Biochemist: The target is a DUF6894 domain-containing protein from Sphingomonadaceae.

Target sequence: MPIYHFNVQDGVSLPDEVGHELPDLETAKREAVLLAGALIRELGADFWQGDEWRMCVTDHDGRQLFTLLFAGTMAGA

Starting minibinder: MKKRRKFEGEKEAASGVRFRLDLDLELEEKEDGSKEYTLTVYAEDIDTGDSATQRFEVKRGKRIIFPFRDSDGEYHAIYLDKKIINRFIDEVEQ

This is the structural model for those sequences.
Amino acid sequence: MPIYHFNVQDGVSLPDEVGHELPDLETAKREAVLLAGALIRELGADFWQGDEWRMCVTDHDGRQLFTLLFAGTMAGA
Amino acid sequence: MKKRRKFEGEKEAASGVRFRLDLDLELEEKEDGSKEYTLTVYAEDIDTGDSATQRFEVKRGKRIIFPFRDSDGEYHAIYLDKKIINRFIDEVEQ
Repeated sequence: MPIYHFNVQDGVSLPDEVGHELPDLETAKREAVLLAGALIRELGADFWQGDEWRMCVTDHDGRQLFTLLFAGTMAGA
Repeated sequence: MKKRRKFEGEKEAASGVRFRLDLDLELEEKEDGSKEYTLTVYAEDIDTGDSATQRFEVKRGKRIIFPFRDSDGEYHAIYLDKKIINRFIDEVEQ
């Protein structure tokens, strides 16, 4: 099975050195959403301390496959 | 020059899982006076015994979040805010 790395950037780089064996890209996309949800939930209100939160998913060769981006913006002018 | 300090604690994640933590902070001071801090975090779910270890490069004023996948495939997180990281750094420098 392919290995996917779920690398987080939250002001600093948090690389996923071990990775996760998953059967295909569709599964990796679902796992990325679940993982990102858990991490952002844990941050809670402190999420607002950063400019943006992102997860870059790569294959075992380091090829970028997709990215999740979470950012809060204030309304107004 | 290198210094090390060990810390222990417990933390309840937003998911409700209680973790026992063993932490090992290493400070390496380079010849140019710059400092590098490496934090190794061992986390264990108190109820199930599931465990994981992860290593972080840490800095003053920066938080870390430790992703934890349990044996059922569910995701949890252990969050150490910047106040806690700063305190660990202060203690290793003593």

Structural biologist: All structures and binding effects here are computed predictions, not experimental measurements.

Biochemist: Is the binder mutation Y79S harmful or helpful to the complex?

Structural biologist: Harmful, by prediction. The strand residue Y79 packs against the target's helical E42, L43 and D46 and hydrogen-bonds to D46. Serine hydrogen-bonds to E42 but no longer reaches L43 or D46, and the binder's R63 loses its bond to the target's D46 backbone. The new polar contacts apparently cannot replace the ring. The starting design remains the reference, our best so far.

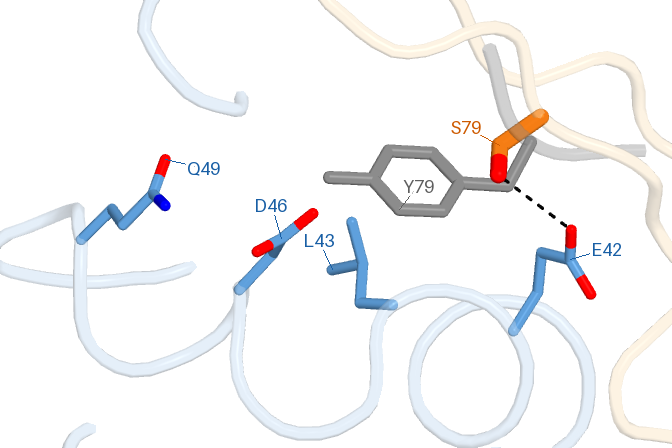
Y79S near the target's E42, L43 and D46, with the old side chain gray, the new one orange and target residues blue. In every panel, a dashed line is a polar contact in that particular model; the text follows the consensus of the predictions, so the two can differ.

Biochemist: What does A77I/Y79D do to target engagement?

Structural biologist: Probably weakens it. On the same strand, A77 rests against the target's L39 and E42, and isoleucine also reaches A38. Aspartate at 79 gives up L43 and D46 and puts its negative charge beside E42. The binder shifts, and its R63 loses a salt bridge to the target's D10. Crowding or repulsion could be responsible.

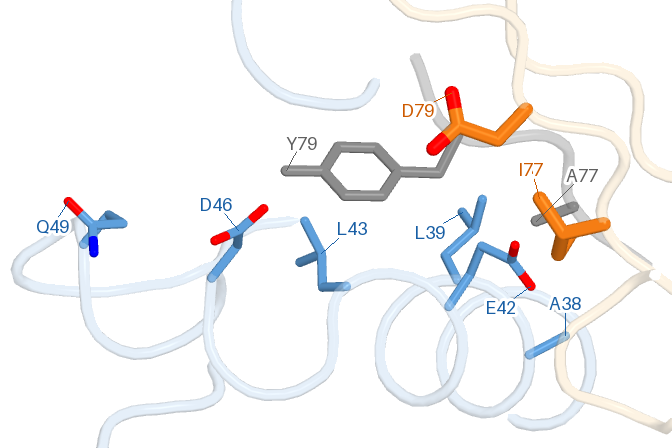
A77I/Y79D with the target's A38, L39, E42, L43 and D46.

Biochemist: Does A77Y favor binding or disfavor it?

Structural biologist: It strongly disfavors it in the prediction, which no longer settles on a reliable complex. Alanine's methyl group fits against the target's L39 and E42, and I infer that there is too little room for a ring.

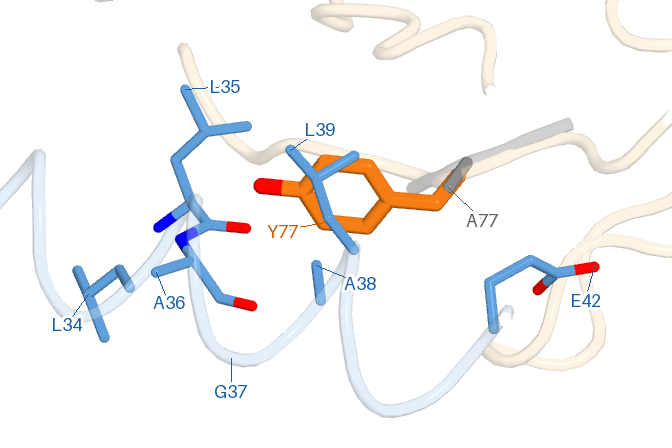
A77Y laid onto the reference pose, near the target's L35, A38, L39 and E42.

Biochemist: Does A14S/R63A improve complementarity at the interface?

Structural biologist: No, predicted binding is far worse, and the binder's placement becomes uncertain. Both are loop residues. A14 hydrogen-bonds through backbone to the target's R41 and E42. R63 pairs with the target's D10, lies against L43 and bonds to the D46 backbone. Removing arginine looks the greater loss, but this round cannot separate the two.

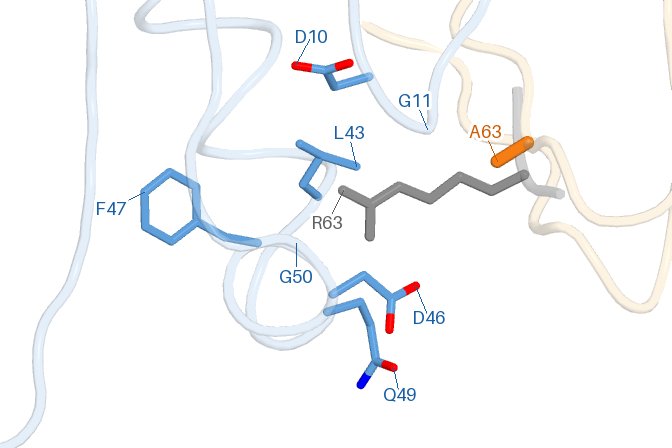
R63A with the target's D10, L43 and D46.

Biochemist: Does A77Q/K82L give the target a stronger partner than the reference?

Structural biologist: No, a much weaker one is predicted, with no dependable binding arrangement. The binder's helical K82 only grazes the target's Q49, while glutamine puts a longer, polar side chain where A77 meets the target's L39. Crowding would fit the A77Y result, though K82L may contribute.

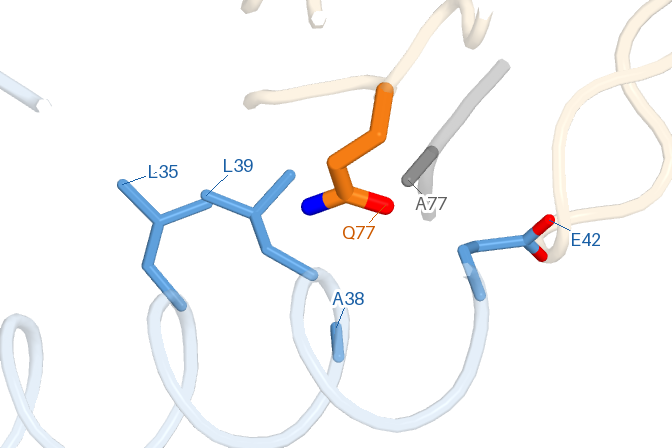
A77Q with the target's L35, A38, L39 and E42.

Biochemist: Does A13L/D81P help or harm the complex?

Structural biologist: The prediction is harm. The binder's strand residue A13 hardly reaches the target's E42, whereas leucine packs against it. In a loop, D81 brushes the target's D46, and proline makes no lasting contact. The binder's Y75 also stops packing against the target's E31. Proline may strain the loop, but these contacts do not single out a cause.

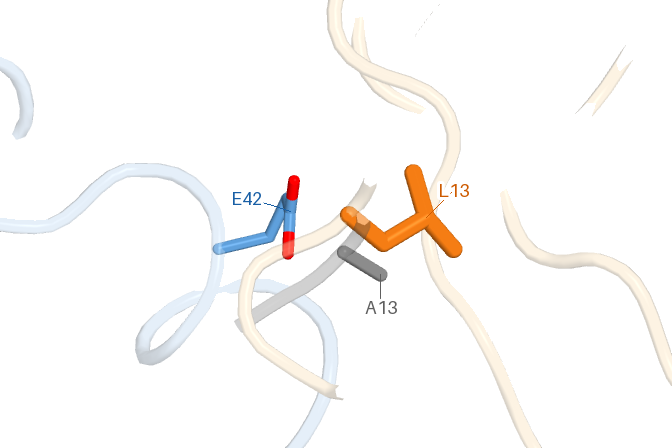
A13L beside the target's E42.

Biochemist: What consequence do you predict for engagement with D81F?

Structural biologist: Probably much weaker engagement, with no trustworthy pose. A large hydrophobic ring may be ill suited to this loop beside the target's charged D46, but the aspartate's faint contact does not explain so large an effect.

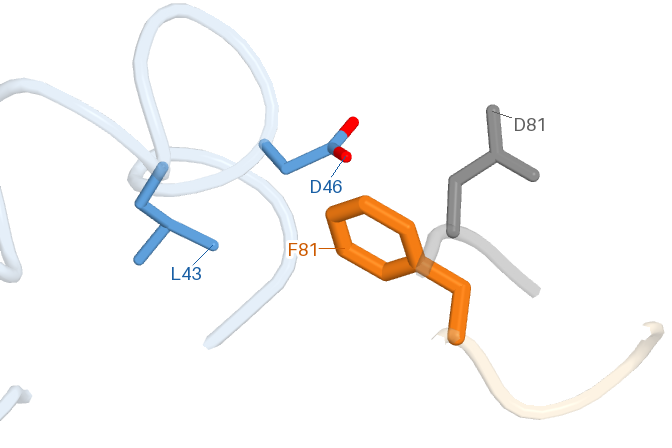
D81F near the target's L43 and D46.

Biochemist: Is binding favored or disfavored by Y75M?

Structural biologist: Heavily disfavored, as modelled, and the binder cannot be placed with confidence. From its strand, Y75 lays its ring against the target's helical E31, L34 and L35 and hydrogen-bonds to E31. Methionine is hydrophobic too, but lacks the flat, rigid face and hydroxyl that seem to suit this patch.

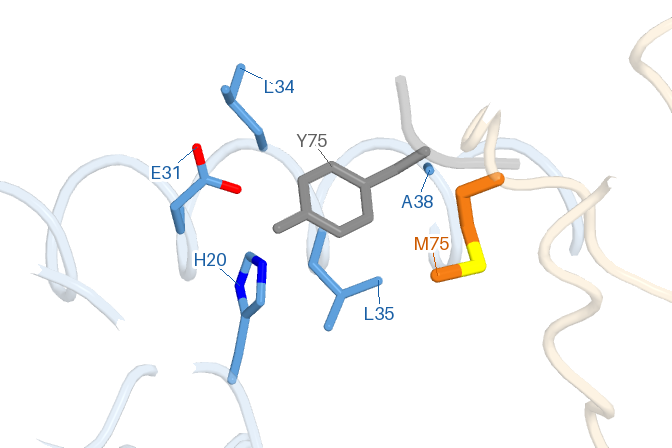
Y75M with the target's H20, E31, L34 and L35.

Biochemist: Does A77R make the interface more complementary?

Structural biologist: No, computed binding worsens sharply, and no convincing complex forms. Arginine might seem a natural partner for the target's E42, but it must also fit where alanine meets L39. Every larger residue tried here appears in a poorer design, suggesting that space matters more than charge.

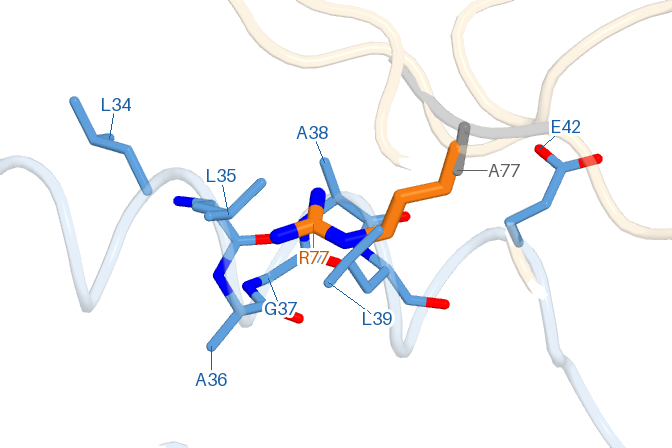
A77R laid onto the reference pose, near the target's A38, L39 and E42.

Biochemist: With Y75F/Y79K, does the target get a stronger partner?

Structural biologist: No, a weaker one is expected. Phenylalanine keeps the packing on the target's L34 and L35 but loses E31. Lysine forms a salt bridge to the target's D46 but abandons L43, and the binder's R63 again loses its backbone hydrogen bond. The binder's P67 gains packing on the target's L35 and L39, apparently without making up the loss. Neither mutation can be blamed alone.

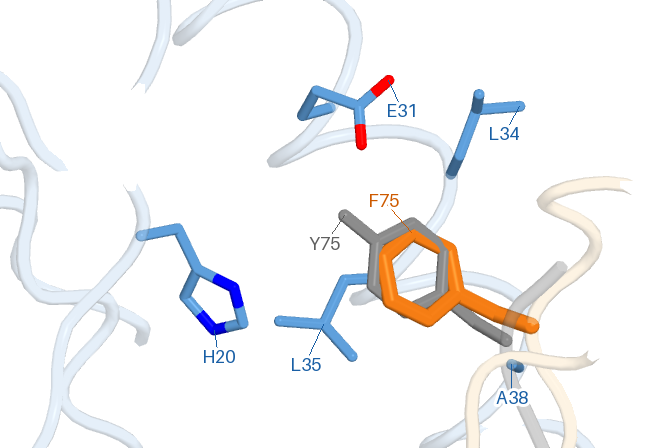
Y75F with the target's E31, L34 and L35.

Biochemist: Is Y79N helpful or harmful?

Structural biologist: Predicted to be harmful, which is instructive. Asparagine keeps the hydrogen bond to the target's D46 and adds a backbone bond with E42, yet no longer packs against L43 or D46. Every replacement at 79 loses L43, so I infer that tyrosine's broad packing surface matters beyond its hydroxyl.

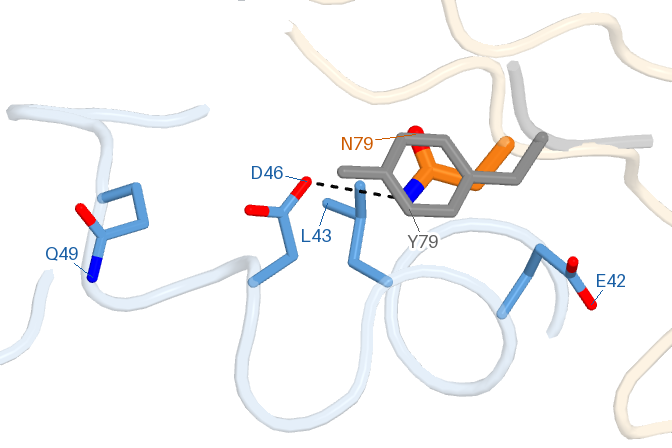
Y79N with the target's E42, L43 and D46.

Biochemist: How does I84E affect target engagement?

Structural biologist: Engagement is probably stronger. Neither isoleucine nor glutamate at this helical position touches the target consistently. Elsewhere, the binder's P67 settles against the target's L35 and L39, while its Y75 loses packing on E31. Any benefit seems indirect, perhaps through how the binder's helix sits. I84E is carried into the new reference.

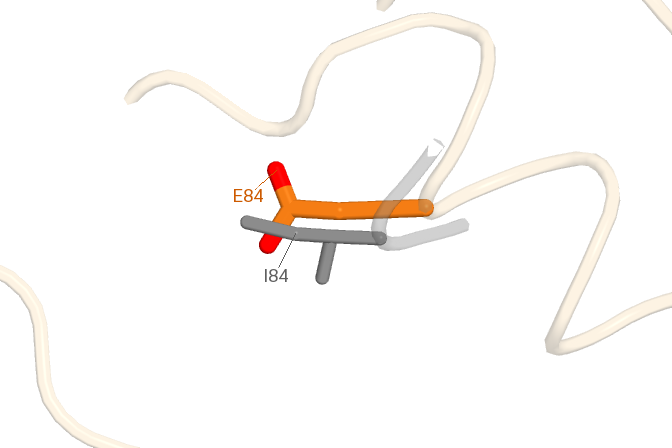
I84E, with no target residue close enough to draw.

Biochemist: Does Q54N/Q94N favor binding?

Structural biologist: It does, according to the prediction. Both mutations shorten an amide side chain, one in a strand and one at the binder's C-terminus, and neither position holds a target contact before or after. The binder's Y79 packs against the target's E42 more than in the reference, but that hardly explains the gain or says which mutation matters. Both join the reference.

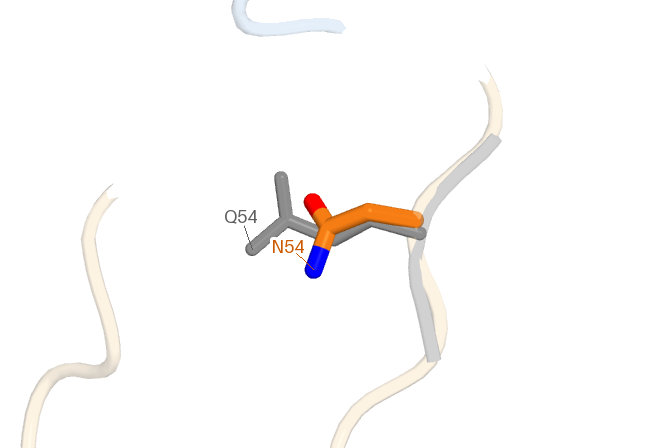
Q54N, with no target residue near enough to show.

Biochemist: Is complementarity improved by F66V?

Structural biologist: Yes, in the sense that predicted binding improves. Phenylalanine and valine alike only skim the target's L39. The binder's P67 loses its packing on the target's L35 and L39, and its Y75 loses a hydrogen bond to H20, so the contacts do not account for the result. Valine's preference for strands might help at this strand position. F66V is kept.

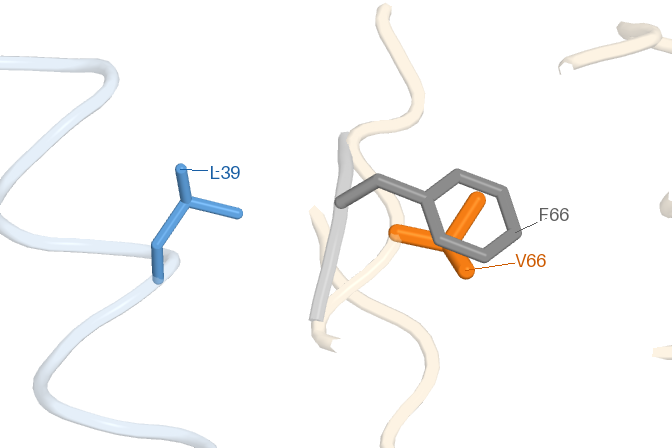
F66V beside the target's L39.

Biochemist: Does R63M make a stronger partner for the target than the reference?

Structural biologist: No, a far weaker one by prediction, with no well-defined pose. Methionine could plausibly still lie against the target's L43, but it cannot reproduce arginine's salt bridge to D10 or its hydrogen bond to the D46 backbone. This time 63 changes alone, which points to the charged tip as essential.

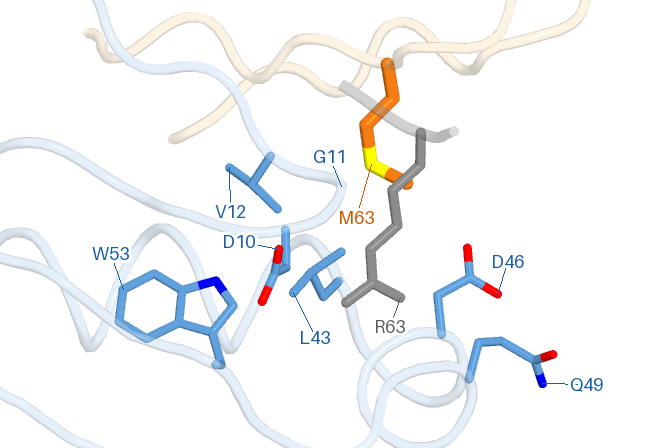
R63M with the target's D10, L43 and D46.

Biochemist: Is S15N harmful or helpful to the complex?

Structural biologist: Neither; the prediction is roughly neutral. Serine and asparagine in this loop both make only glancing contact with the target's R41. The binder's neighboring A14 loses its packing and backbone hydrogen bond with R41 at little apparent cost. The reference is unchanged.

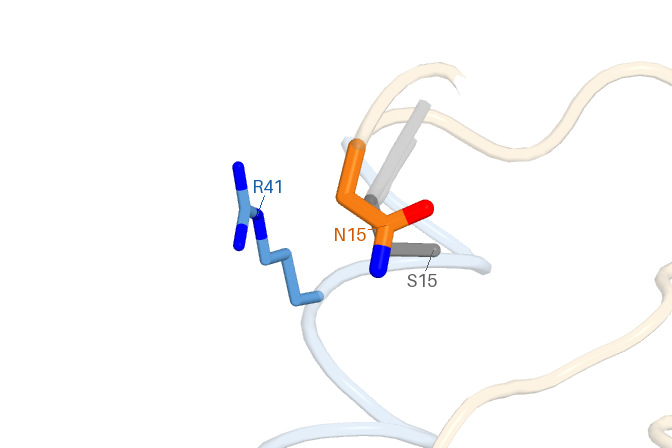
S15N beside the target's R41.

Biochemist: Which design is best overall?

Structural biologist: The one carrying Q54N/F66V/I84E/Q94N. Its modelled interface is confident, and it is predicted to bind far better than the start.

Final minibinder: MKKRRKFEGEKEAASGVRFRLDLDLELEEKEDGSKEYTLTVYAEDIDTGDSATNRFEVKRGKRIIVPFRDSDGEYHAIYLDKKEINRFIDEVEN

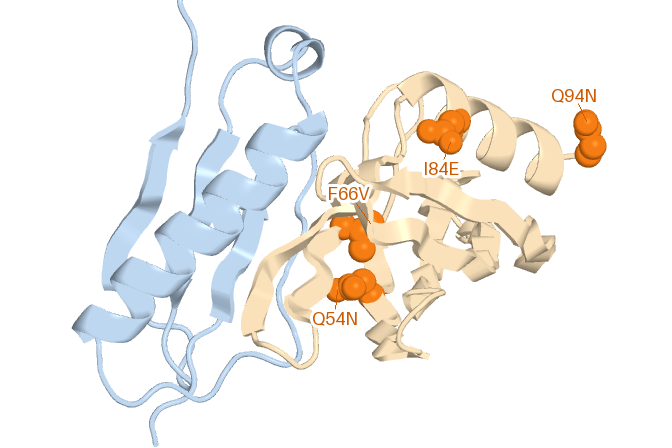
The final complex, with the target pale blue, the binder pale orange and side chains that differ from the start as orange spheres.

Biochemist: What does this target want from a binder?

Structural biologist: The predictions favor strands that cover the target's helical L34, L35, L39 and L43 while satisfying the acidic residues around them. On the binder, that means tyrosine at 75 for E31, L34 and L35, a small alanine at 77 against L39 and E42, tyrosine at 79 for L43 and D46, and arginine at 63 for D10 and the D46 backbone.

Other binder contacts persist, though none is tested alone. Hydrophobic I65 meets the target's L39 and L43, F56 meets its L14, R69 bonds to its H20, and A14 makes backbone bonds with its R41 and E42.

The predictions argue against enlarging 77, exchanging either tyrosine for a nonaromatic residue, removing the charge at 63 or putting phenylalanine at 81. The computed gains all come from positions with little or no target contact, so they favor preserving the central contacts and adjusting the scaffold around them.